# Reading a minibinder's interface with an SDR oxidoreductase

Target, an SDR family NAD(P)-dependent oxidoreductase from Pseudomonadota: MLSRGGGAQGLGESHSRLFAELGAHLVITDVETGAGFRLAQELTGMGYVANFQELDVSDEANWGRVIKQVLGQHRRIDVLVNNAGIYLRTQLEEISAQQFDKVMAINVKGTFLGCKAVAPVMRAQGGGVIVNTGSIAAMVANLDGEVAYCASKGAIKMLTKAVASDLAKDNIRVNSVHPGVVKTPMAADFFKDPQLAKQLLGTTLMERAAAPAEISQAIAFLISDSASFMTGSDLVVDGGFTAV

Starting binder, 94 residues: MELRNRDGDGREIVLEQMSNRVLFTEKDKEILREAEAFVEENGDDREAMRELRDRFLQFALRFVPFDGQAIRSEDPEMQAIFRRVMDAISRADE

Backbone model:
Amino acid sequence: MLSRGGGAQGLGESHSRLFAELGAHLVITDVETGAGFRLAQELTGMGYVANFQELDVSDEANWGRVIKQVLGQHRRIDVLVNNAGIYLRTQLEEISAQQFDKVMAINVKGTFLGCKAVAPVMRAQGGGVIVNTGSIAAMVANLDGEVAYCASKGAIKMLTKAVASDLAKDNIRVNSVHPGVVKTPMAADFFKDPQLAKQLLGTTLMERAAAPAEISQAIAFLISDSASFMTGSDLVVDGGFTAV
Amino acid sequence: MELRNRDGDGREIVLEQMSNRVLFTEKDKEILREAEAFVEENGDDREAMRELRDRFLQFALRFVPFDGQAIRSEDPEMQAIFRRVMDAISRADE
């Protein structure tokens, strides 16, 4: 599954490849050393600037260590992309308090800690950009069993606006991207069956999943000077899923 | 479009790539272990494996989030089982 290109075709890998191609210097982070480290090595071998740092987003000390290491190597942080997520789908009464706490710790506290960690650095530099990863689950409750996930993505949506409000005077822009259905290698088997494909796509007006790169392009736009008047905004990239 | 500063240097991006992860409940883990046992016992029986495929894909659908996350579990044993069952089902369809 991951060996069938899941990791190679995931959103984080897609973002890394596109941003490097567009000339960015990357610090790729993950809770475990593995695919992210190999990706950084591959990009470096292609002549791009990339490295890897281990990071548990729910651990504030981890953020402190990563920031210190990045500043030691590169002396600045221009952009933070918060891509962390953990997913849980089960009936309301089957969600344990511990599972709820885990979803909130990764999705919400992790996003908050990232924003908190880079804010003083970006302020001292005279500006920066933060992009948080929401979901159509922040906008609609489309599937049964996503109570904790929807709550967490809704919280990221409002956290983005609150952080944008606080940091606007520091020339820091803070926006969220809300992906719809994205075509991963895992999803490919489901798209072979029309009934399963219809279940996945839901109300997607374009009647297809997005390629991972279509989400990466939207984030690149939010990072770029072309989005200079955007802060506190929701960029929905869902093929019309939430329009109806 | 370029992701460079005005001086031409590349923008320094901290990309929190974080493996997108799934929580399996204890009920989910039981289903995964039963499916693995079924594959072990019946992996060479195409009809049995097609029956497993039909019910397991409905179960697995619950773990394909809208935002393009790949399956990666907080429980490496369960993740390995999930992968093995999906691979066995895919091979039986060939």

The binder threads a strand between target strands H25–T29 and V79–N82, pairs another with G85–Y87, and sets a loop and helices near target residues 181–200. All structures and binding changes here are computed, with nothing measured.

Each design is compared with the incumbent, the best so far. Swapped residues belong to the binder, and the residues they touch belong to the target.

## The short strand and the 66–74 loop

Design 1: V22 grazes target I86 and Y87, while E74 lies against I86 and forms a salt bridge with K102. What does V22K + E74D do?

Result: Predicted affinity is lower. D74 keeps the salt bridge but loses I86, as does K22. Thinner cover of this hydrophobic residue may be the cost.

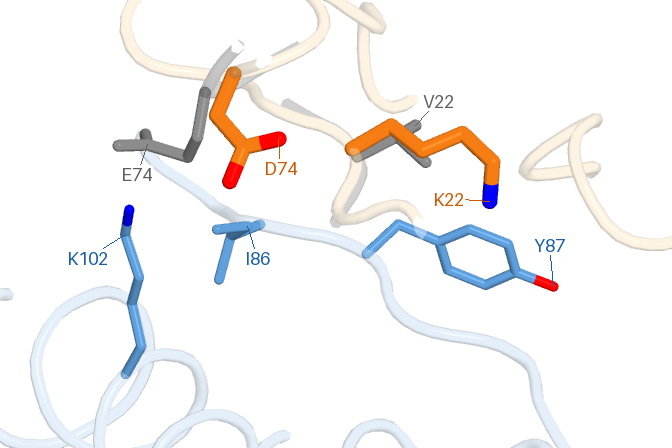
V22K + E74D near target I86, Y87 and K102, with old side chains gray, new ones orange and target residues blue. Here and below, any dashes link polar atoms that lie close in one sampled model; the description keeps to bonds found in a majority of the models.

Design 2: F66 rests on target I136, N142, L143 and V181, and I71 on M186. How does F66K + I71E fare?

Result: The modelled interaction gets stronger, and this becomes the incumbent. K66 lies along L143, V181, L200 and F241 and hydrogen-bonds to the Q199 and L200 backbone, while E71 bonds to the L11 backbone. Either charged tip could help. The threaded strand also shifts register by one residue.

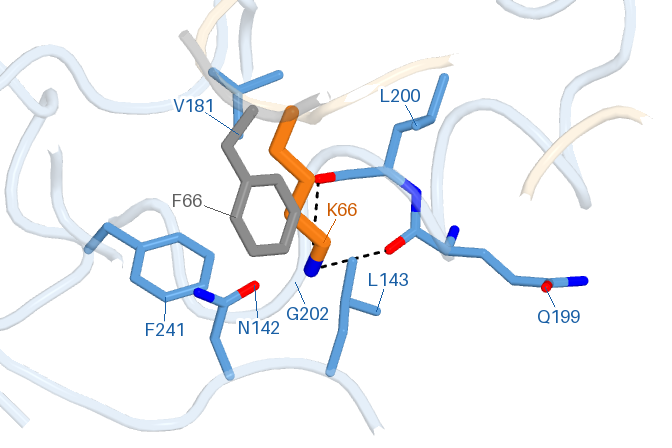
F66K among target L143, V181, Q199, L200 and F241.

## The threaded strand and its flanking loops

Design 3: L3 sits against target F19, L22, A24 and I223; L15 against V27, V66, I77 and L80; and L61 against F190, L196 and L200. R72 pairs with E32. What follows from L3A + L15Y + L61M + R72L?

Result: This is a poorer predicted binder. M61 keeps its neighbors, but A3 makes only glancing contact, L72 has no steady partner, and Y15 slips back to the starting register. Lost packing at position 3 is one plausible cause.

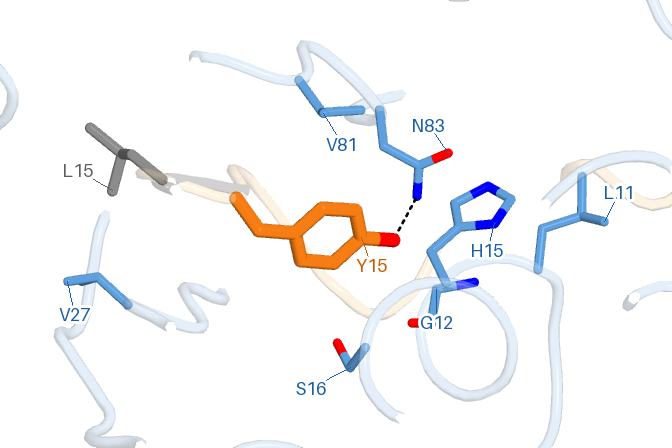
L15Y near target G12, H15, V27 and V81.

Design 4: E16 hydrogen-bonds to target S16, and M86 touches F190. What about E16I + M86R?

Result: Predicted affinity is about the same, so the incumbent stays. I16 nestles against H15, I28 and V81, while R86 leaves F190 and only brushes D189. A gain and a loss may cancel.

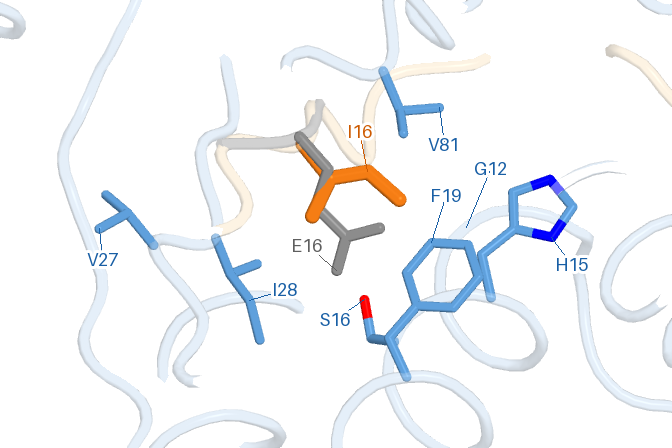
E16I beside target H15, S16, I28 and V81.

Design 5: R11 touches target H25, V22 touches Y87, L57 touches L196, and K66 reaches the Q199 and L200 backbone. How does R11W + V22A + L57T + K66V compare?

Result: The modelled interaction gets weaker. A22 and T57 keep their partners, W11 sits loosely, and V66 loses L143, F241 and lysine's side-chain hydrogen bonds. No single swap can be blamed.

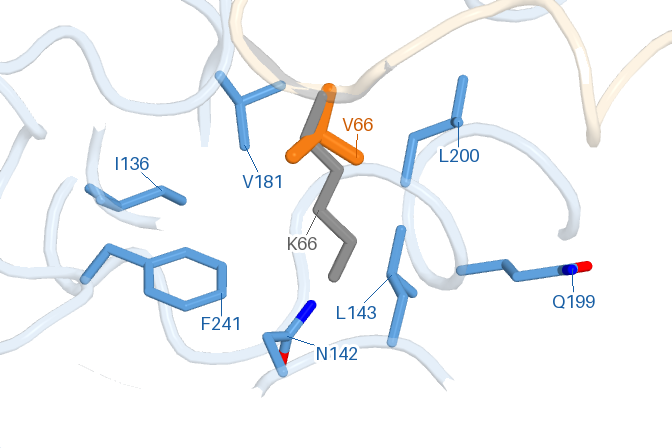
K66V near target L143, V181, L200 and F241.

Design 6: Q17 hydrogen-bonds to target N82, N83 and A84, and K66 to Q199 and L200. What happens with Q17L + K66I?

Result: Predicted affinity is lower. I66 retains the hydrophobic contacts and adds I136, while L17 moves over to G12, I28 and T29. Neither side chain can hydrogen-bond, which may explain the drop.

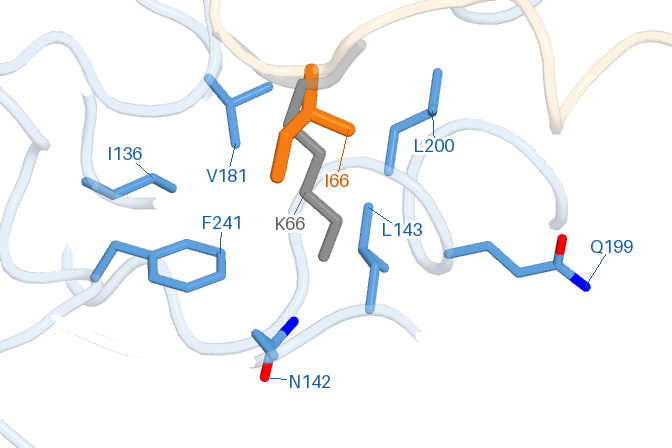
K66I among target I136, L143, V181, L200 and F241.

Design 7: V14 lies against target F19, L26 and V79, and K66 against L143, V181, L200 and F241. Where does V14I + K66A land?

Result: The modelled interaction barely changes, and neither swap is kept. I14 switches register to meet I77 and L80, and A66 retains only its V181 contact and V182 backbone bond. Lysine therefore seems dispensable, unless I14 compensates.

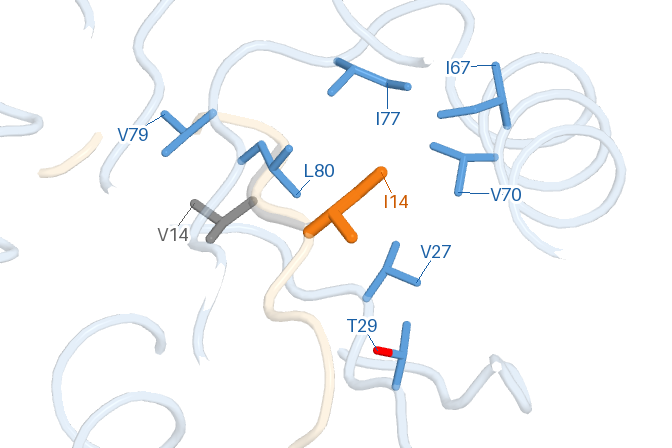
V14I near target I77, V79 and L80.

Design 8: L15 touches target V27, V66, I77 and L80, and M18 lies among G12, E13, I28, A35, G36 and L39. What does L15F + M18L do?

Result: Predicted affinity holds level, leaving the incumbent in place. F15 takes the starting register, beside H15 and V81, and L18 covers much of methionine's patch. The strand seems able to settle in either register.

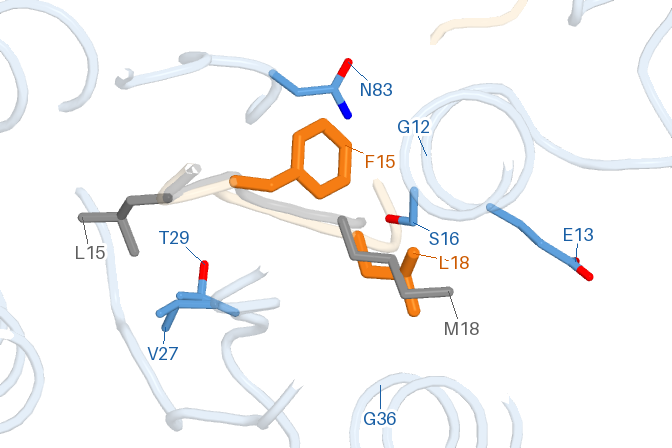
L15F + M18L near target G12, E13, V27, T29 and N83.

Design 9: R11 rests on target H25, and R72 forms a salt bridge with E32. How does R11S + R72V fare?

Result: It is a comparable predicted binder and is set aside. S11 hydrogen-bonds to G23 and H25, while V72 has no lasting contact. Either the salt bridge matters little or serine offsets its loss.

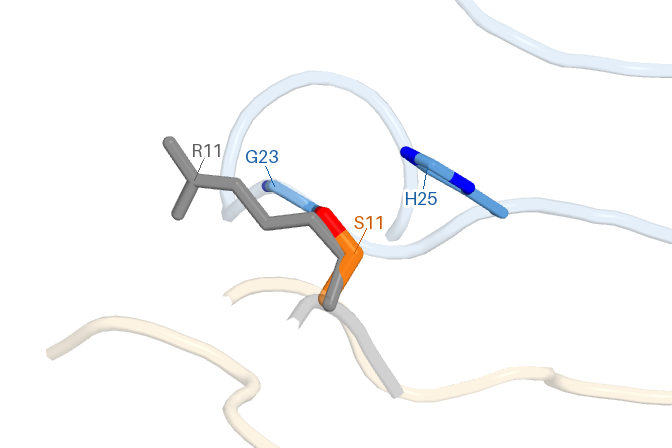
R11S beside target G23 and H25.

Design 10: E12 pairs with the target H25 backbone, Q17 bonds to N82–A84, M18 touches I28 and L39, and E71 bonds to L11. What comes of E12R + Q17L + M18Q + E71I?

Result: The modelled interaction gets weaker. R12 loses the backbone pairing, and L17, Q18 and I71 only skim the target. Several anchors loosen together, probably adding up.

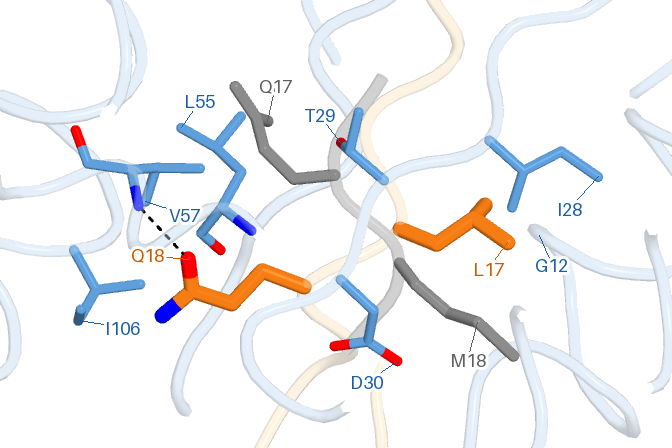
Q17L + M18Q near target G12, I28, T29 and D30, with the old binder overlaid on the new pose.

Design 11: Q69 hydrogen-bonds to target G134 and K153, and E71 to the L11 backbone. What about Q69D + E71P?

Result: This is a poorer predicted binder. D69 takes over the L11 bond and P71 rests on M186. The loop apparently trades two polar anchors for one.

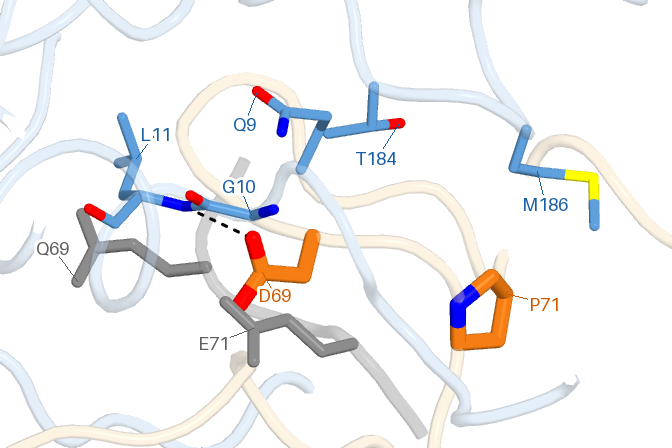
Q69D + E71P near target G10, L11 and M186, with the old binder overlaid on the new pose.

Design 12: R11 and E12 meet target H25, and E12 also touches D78. V14 sits against F19, L26 and V79, and M86 against F190. How does R11P + E12A + V14I + M86R compare?

Result: Predicted affinity is higher, and all four swaps carry forward. P11 and A12 keep H25, I14 holds its register and adds A24, and R86 grazes D189. Fuller packing, a stiffer strand entry or removing an acid beside D78 could each contribute.

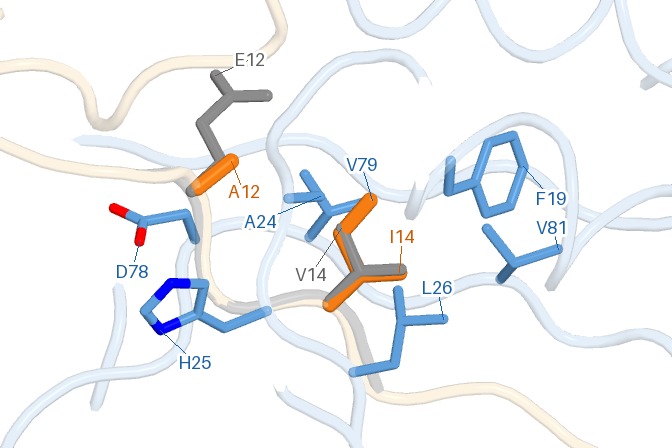
E12A + V14I near target F19, A24, H25, L26 and D78.

Design 13: L3 occupies the target patch of F19, L22, A24 and I223, and P11 rests on H25. What does L3I + P11Y do?

Result: Predicted affinity is lower. Both new residues keep the same partners, so the contacts leave the drop unexplained.

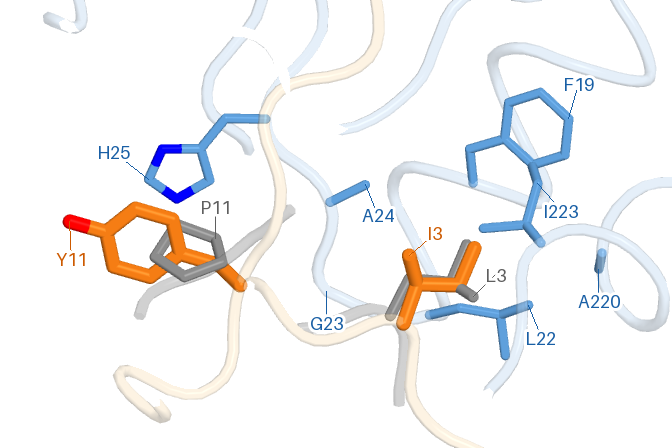
L3I + P11Y near target F19, L22, H25 and I223.

## Along both strands

Design 14: E16 bonds to target S16 and touches F19 and I28, while R21 pairs with the G85 and Y87 backbone. What happens with E16I + R21Q?

Result: This is a better predicted binder and the new incumbent. I16 meets H15, I28 and V81, and Q21 adds contact with I86. Isoleucine probably suits this partly hydrophobic spot better than an acid, though it brought no net gain alongside M86R in design 4.

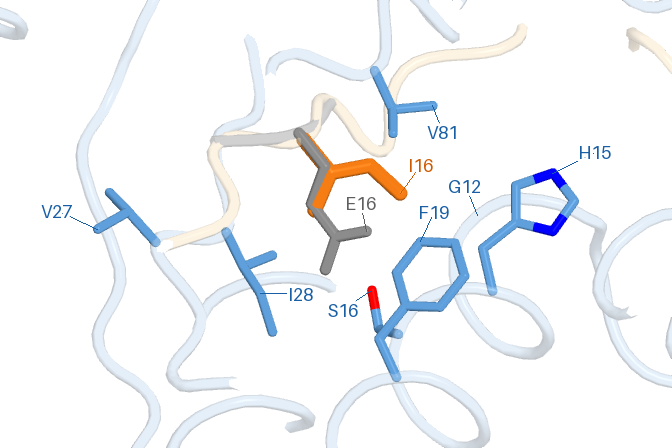
E16I among target H15, F19, I28 and V81.

Design 15: P11 touches target H25, and L23 lies against I86, L88, Q99 and K102. How does P11T + L23W fare?

Result: The modelled interaction gets weaker. W23 keeps leucine's partners and T11 adds A24, though binder Q17 loses its bond to target N82. Proline's rigidity may be missed, as in design 13, but neither design isolates it.

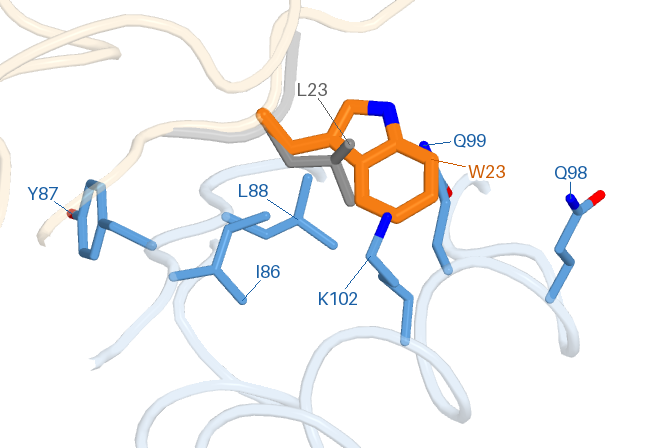
L23W beside target I86, L88, Q99 and K102.

Design 16: M18 spans target G12, E13, I28, D30, G36 and L39, and P65 touches Y87. What follows from M18T + P65V?

Result: Predicted affinity is essentially unchanged, so the incumbent stands. T18 gives up most of that packing for hydrogen bonds to T29 and D30, and V65 adds Y149. The exchange appears roughly even.

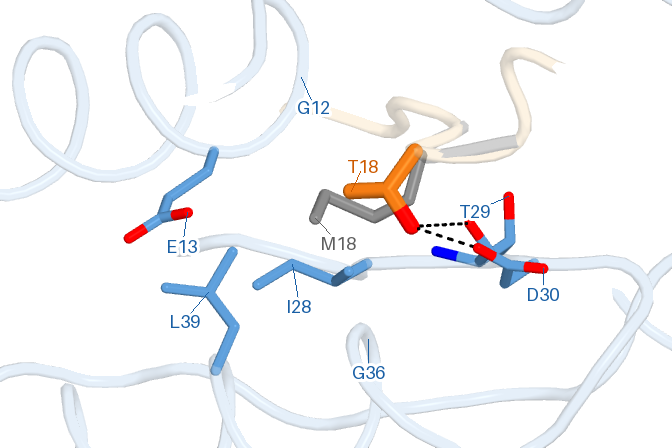
M18T near target G12, I28, T29 and D30.

## What this target wants

Design 14 is the overall best, a far better predicted binder than the start, with a confidently modelled interface. It carries R11P + E12A + V14I + E16I + R21Q + F66K + I71E + M86R.

Final binder: MELRNRDGDGPAIILIQMSNQVLFTEKDKEILREAEAFVEENGDDREAMRELRDRFLQFALRFVPKDGQAERSEDPEMQAIFRRVRDAISRADE

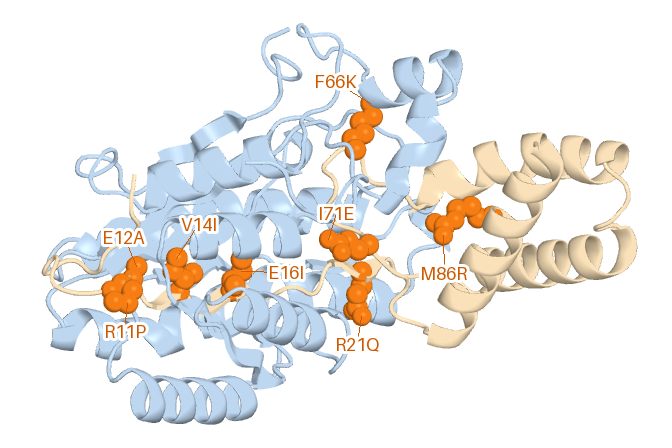
The whole final complex, with the target pale blue, the binder pale orange and side chains that differ from the start as orange spheres.

The predictions favor a hydrophobic binder strand at positions 13–16, backbone-paired with the target on both sides, entered through P11 and A12 and followed by a hydrogen-bonding Q17. Binder Q21 and L23 pair with the target's G85–Y87 stretch, L3 covers the F19 patch, and L57 and L61 cover F190. In the loop, the predictions favor polar side chains at 69 and 71, with lysine a good but seemingly optional fit at 66. Positions 18 and 72 look more tolerant.

Swaps to avoid, on these predictions, include leucine at 17, large aromatics at 11, loss of the acid at 71, and trimming contact with target F19 or I86. Every swap was made alongside others, so these single-position preferences remain inferences.